Designing a nanobody against a helical face of a plant RING-type E3 ubiquitin transferase

This site mixes two kinds of chemistry. Its helices expose aliphatic and aromatic side chains that are favorable to bury, beside charged ones that are costly to take out of water. A binder has to cover the first kind while accommodating the second.

The target, from a RING-type E3 ubiquitin transferase of Pentapetalae, is: MAPLLSAAEQAEQLKQDGINYFQKNRFAAAIDAYTEAITLCPNVPIYWTNRALCHRKRDDWTRVEEDCRRAIQ

The starting nanobody is: EVKLVESGGGLVQPGGSLRLSCAASGSVLRILIGGWYRQTPGKQRDLVADIVSAEMIDYGDSVKGRFTISRDNTKNTVYLQMNSLKPEDTAVYYCYGFVRGRRIYWGQGTQVTVSS

Predicted starting complex, target first:
Amino acid sequence: MAPLLSAAEQAEQLKQDGINYFQKNRFAAAIDAYTEAITLCPNVPIYWTNRALCHRKRDDWTRVEEDCRRAIQ
Amino acid sequence: EVKLVESGGGLVQPGGSLRLSCAASGSVLRILIGGWYRQTPGKQRDLVADIVSAEMIDYGDSVKGRFTISRDNTKNTVYLQMNSLKPEDTAVYYCYGFVRGRRIYWGQGTQVTVSS
């Protein structure tokens, strides 16, 4: 029986939610979804780089750089 | 030292195609986000496209549907396929990338000229 999602599975669902929001131009919602994924699994680089691209859409190069730095830790 | 090496620019007729490449040189370095801006004299740089993954891509409105950005992680290279080129696409194209995730790097720029 596997009715419950692990933290890793929840984080991957949140990543997918963030992708869907991004594609609909809902960047604040995308950022929130990636932030939740990061909270669950902070050592998955793609969660940080996806959030960085959301910040790039807003021309927030400071936050792009911060998230990209965290992606390699 | 990290460098971004651009290639593929040049002169092409309207309706033609070009493919730009942007590769990170140096040791085993990975582009985390990569893309292109373009600039015409007297104007600000405009986003052309950037990419994190096949699912996380952005295009400037004027190039959507004509340009395709992609990446090859085994070659640490970002590609821009430019189809249906118009005179308005004439610009210097600058690649950028966050390599190692520590800071932004910019390429030297490559001229794309679309002229009959």

All structures and binding outcomes here come from computational prediction, not experiment. Numbering runs sequentially along each chain rather than by an antibody scheme. Each design mutates the parent sequence, the best nanobody so far, and replaces it only if predicted to bind better.

Following D58S in CDR2, the target is predicted to be bound better than by the parent sequence. The binder's Asp58 forms salt bridges with target Arg56 and Lys57; serine hydrogen-bonds to both instead, and binder Arg100 now reaches target Gln73. A small neutral group may satisfy these basic residues at a lower desolvation cost. Ser58 is carried forward.

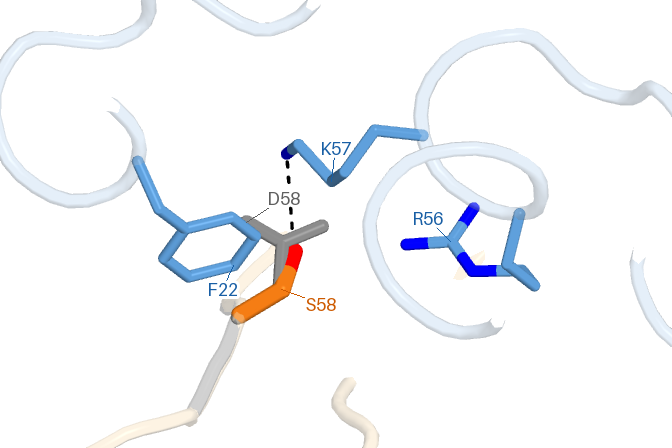
D58S near target Phe22, Arg56 and Lys57, with the old side chain gray, the new one orange and target residues blue. Throughout, dashed lines are the polar contacts of just the one model drawn; the text goes by what most predictions agree on, which may be fewer bonds.

The M56L variant is predicted to bind far worse. The binder's Met56, in CDR2, nestles among target Ile19, Phe22, Tyr34, Asn50 and Leu53. Leucine no longer reaches Tyr34, and the backbone hydrogen bond from neighboring binder Glu55 to target Gln23 disappears. This pocket seems to suit a long, flexible, unbranched side chain.

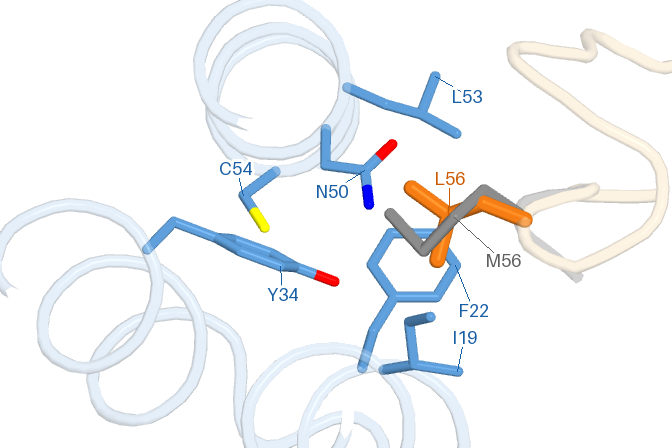
M56L among target Ile19, Phe22, Tyr34, Asn50 and Leu53.

If I33V is made in CDR1, the parent sequence is expected to remain the better binder. Isoleucine lies against target Ala52, Leu53 and Cys68, whereas valine, a carbon shorter, keeps only Cys68. The extra reach probably helps fill the space between the helices.

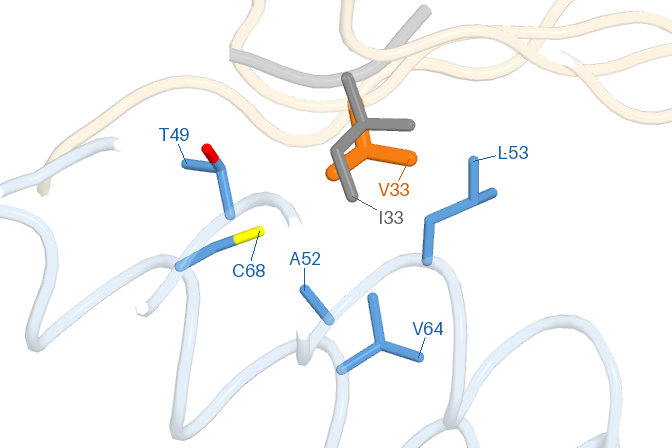
I33V with target Ala52, Leu53 and Cys68.

Following M56W/F98W, predicted binding is far worse, and no reliable complex emerges. Both positions already sit closely against the target, Met56 in its pocket and CDR3's Phe98 along target Trp61, Val64, Glu65 and Cys68. Tryptophan may be too bulky at either, but the pair cannot tell us which.

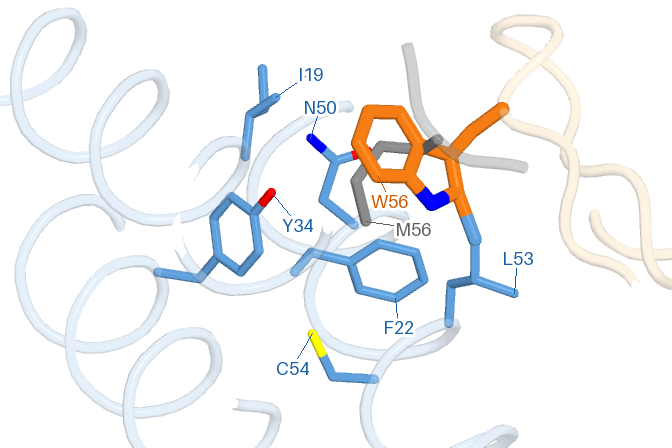
M56W with target Ile19, Phe22, Tyr34 and Leu53.

The L32E/F98L variant binds worse in the model. Glutamate in CDR1 keeps leucine's contact with target Thr49 but loses Cys68, while leucine at 98 gives up target Trp61 and Glu65. CDR3 gains contacts elsewhere, which apparently do not compensate. Either the new charge or the missing ring could be responsible.

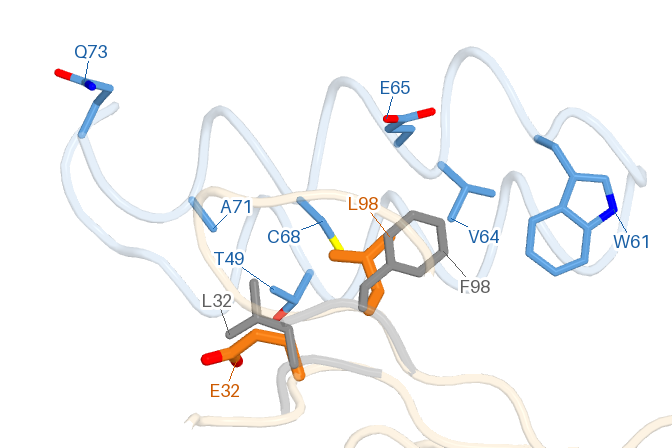
L32E/F98L with target Thr49, Trp61, Val64, Glu65 and Cys68.

If R100G is made in CDR3, the parent sequence is predicted to be outperformed. Arginine touches target Ile72 and Gln73 and hydrogen-bonds to the latter's backbone; glycine makes no lasting contact. Elsewhere, binder Ile33 gains target Arg56 and Val64, and binder Tyr37 hydrogen-bonds to that arginine, though other contacts lapse. Glycine may let the loop settle more comfortably, but the contacts alone do not explain the gain. Gly100 is kept.

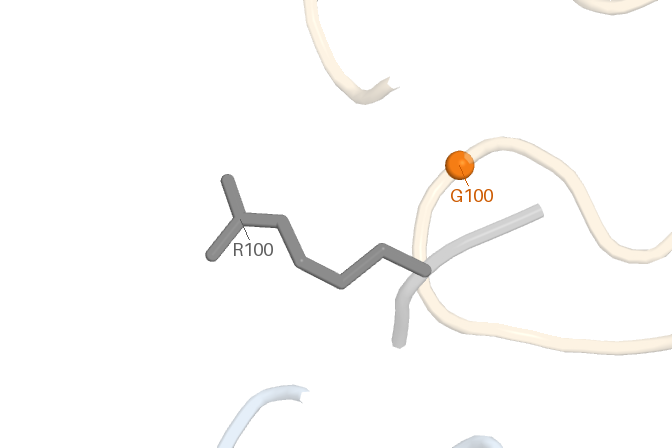
R100G, with the old binder laid onto the new pose and no target residue close enough to draw.

Following L32M/V52L, the target is expected to be bound far worse. Methionine at 32 loses target Thr49, and leucine at 52, in CDR2, trades target Leu53 for Asn50. Binder Ile33 also slips off target Arg56, Val64 and Cys68. The changed shapes may disturb the fit, although neither can be blamed alone.

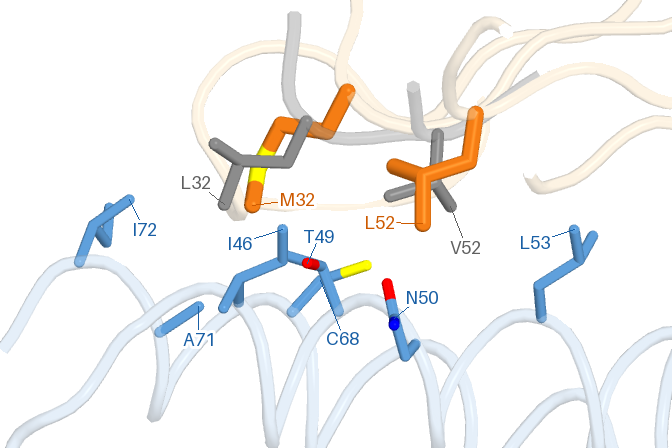
L32M/V52L with target Thr49, Asn50, Leu53, Cys68 and Ile72.

The I57R variant is predicted to bind worse. Both side chains at this CDR2 position only graze target Phe22 and Leu53, so direct contacts explain little. Binder Ser58 switches its hydrogen bond from target Lys57 to Arg56, and added positive charge may be unwelcome near that basic pair.

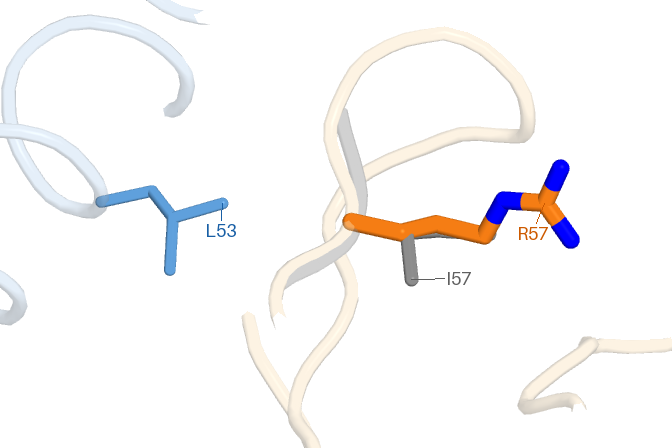
I57R beside target Leu53.

If V52A/S58Y is made, the parent sequence stays much the better binder in the prediction. Alanine keeps target Leu53 but loses Thr49. Tyrosine reaches target Phe22 but gives up serine's hydrogen bond to Lys57, and binder Ile33 loses its hold on target Leu53, Arg56 and Val64. A new aromatic contact seemingly cannot offset these losses.

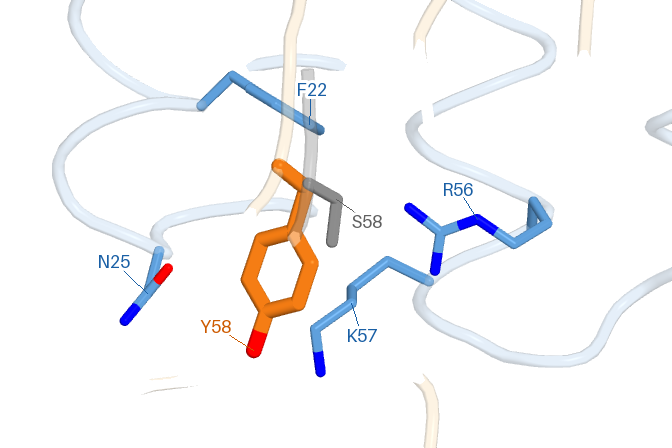
S58Y with target Phe22, Arg56 and Lys57.

Following D50W in CDR2, computed binding is far worse, with no dependable binding geometry. The binder's Asp50 touches target Leu53 and forms a salt bridge with Arg56. Tryptophan removes the charge and adds considerable bulk, and either could be damaging.

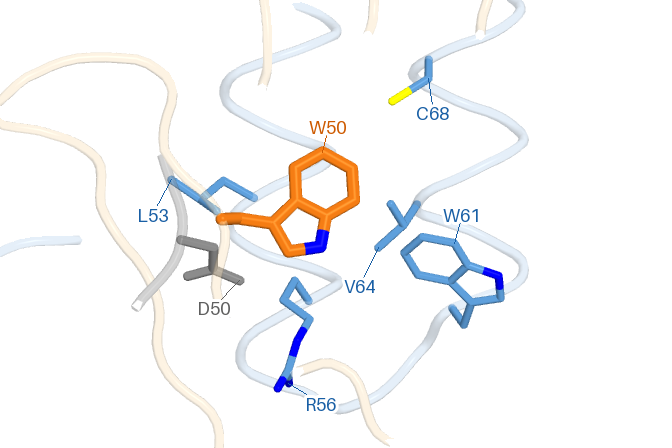
D50W with target Leu53, Arg56 and Trp61.

The D50V/Y96I variant is also predicted to bind far worse and cannot be placed reliably. Valine cannot form the salt bridge to target Arg56, while isoleucine replaces a CDR3 ring that rests on target Trp61. Both losses are plausible causes, and this design does not separate them.

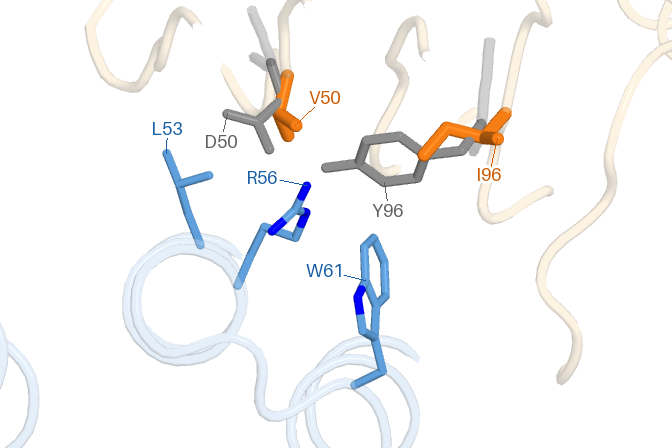
D50V/Y96I with target Leu53, Arg56 and Trp61.

If R102Q is made in CDR3, the parent sequence is expected to be roughly matched. Both residues hydrogen-bond to target Arg69 through their backbone, which probably explains why the side chain matters little. The parent keeps Arg102.

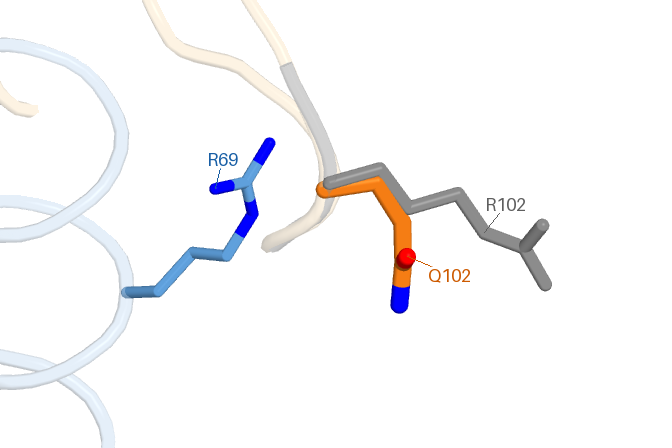
R102Q beside target Arg69.

Following V52Q/S58Q, the target is predicted to be bound far worse, and the model finds no convincing arrangement. Valine's nonpolar contact with target Thr49 and Leu53 and serine's short hydrogen bond to Lys57 are both entrusted to longer polar side chains. There may be too little room at one or both positions.

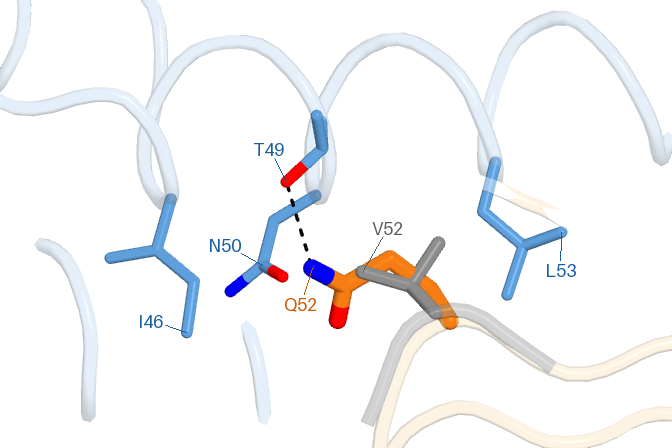
V52Q with target Ile46, Thr49, Asn50 and Leu53.

The F98Y variant binds about as well in the model. In the current parent, Phe98 lies along target Glu65, Cys68, Arg69 and Ile72. Tyrosine keeps all but Ile72, suggesting that the ring does the work and the hydroxyl adds little. Phe98 stays.

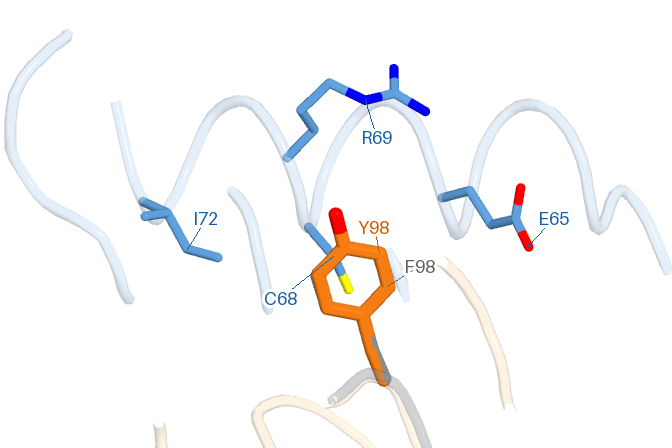
F98Y with target Glu65, Cys68, Arg69 and Ile72.

If L32Q/R103P is made, the parent sequence is predicted to be outperformed. Glutamine preserves leucine's contacts with target Thr49, Cys68 and Ile72 and adds a hydrogen bond to the Cys68 backbone. In CDR3, proline rests on target Glu65, which arginine only brushes, and binder Phe98 regains target Trp61. The new hydrogen bond or a stiffer loop could each help, so the credit belongs to the pair. Both mutations are carried forward.

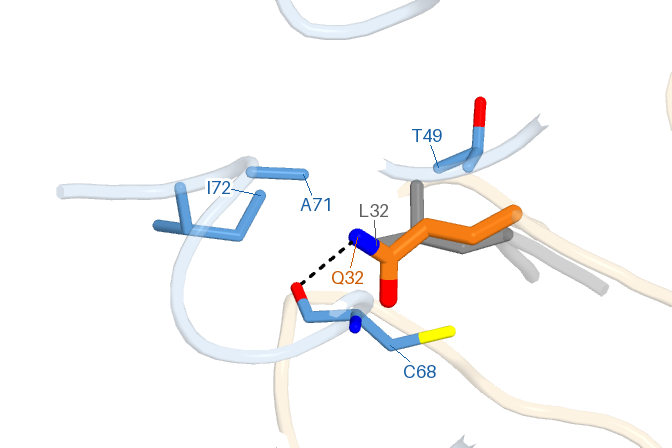
L32Q with target Thr49, Cys68 and Ile72.

Following Y96R, predicted binding is far worse. Arginine still touches target Trp61, but the framework contacts of binder Tyr37 with Trp61 and binder Leu47 with target Arg56 are lost, as is Ser58's hydrogen bond to that arginine. A positive side chain probably fits poorly in an aromatic cluster so near the target's own positive charge.

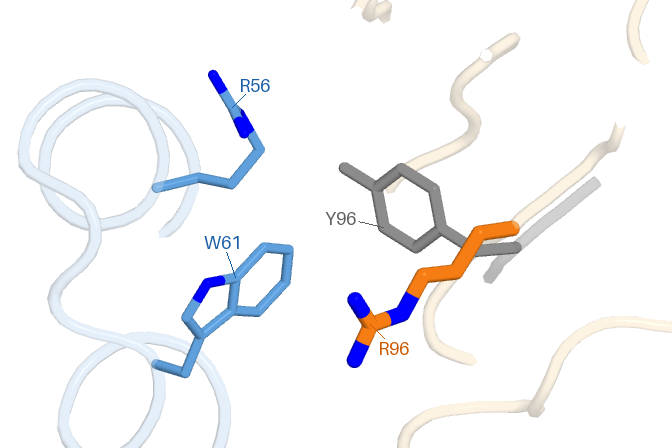
Y96R with target Arg56 and Trp61.

The D50K variant is predicted to bind far worse, with no trustworthy pose. Lysine replaces the acidic partner of target Arg56 with a like charge. Since every design that removes Asp50 loses a reliable pose, that salt bridge is likely an anchor.

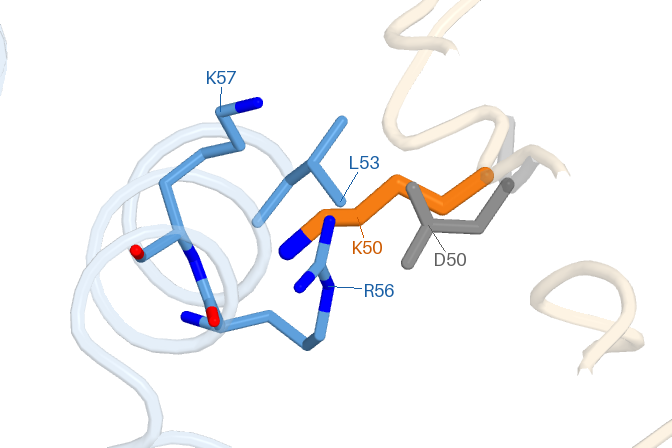
D50K laid onto the parent's pose, with target Leu53, Arg56 and Lys57.

The best design overall carries L32Q/D58S/R100G/R103P. It is predicted to bind far better than the starting nanobody, with a confidently modelled interface.

Its sequence is: EVKLVESGGGLVQPGGSLRLSCAASGSVLRIQIGGWYRQTPGKQRDLVADIVSAEMISYGDSVKGRFTISRDNTKNTVYLQMNSLKPEDTAVYYCYGFVGGRPIYWGQGTQVTVSS

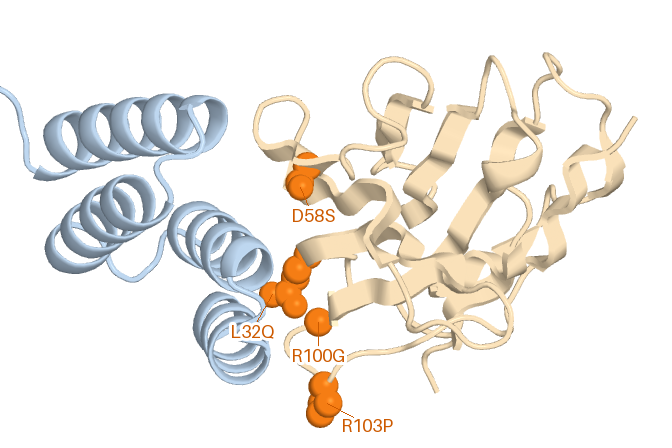
The final complex, with the target pale blue, the binder pale orange and side chains that differ from the start as orange spheres.

For this target, the predictions favor an acidic residue at binder position 50 facing target Arg56, and a small neutral hydrogen-bonding residue at 58 beside target Arg56 and Lys57. They favor methionine at 56 in the pocket around target Tyr34, isoleucine at 33 between the helices, and aromatic rings at 96 and 98 along the helix bearing target Trp61. Valine at 52 appears to suit target Thr49 and Leu53, although it is only ever changed alongside another residue. Glycine is preferred at 100, glutamine at 32 and proline at 103 are favored together, and 102 accepts either arginine or glutamine. They argue against positive charge at binder positions 50, 57 and 96, against shortening Ile33 or branching at 56, and, less certainly, against extra bulk in the closely fitted parts of CDR2.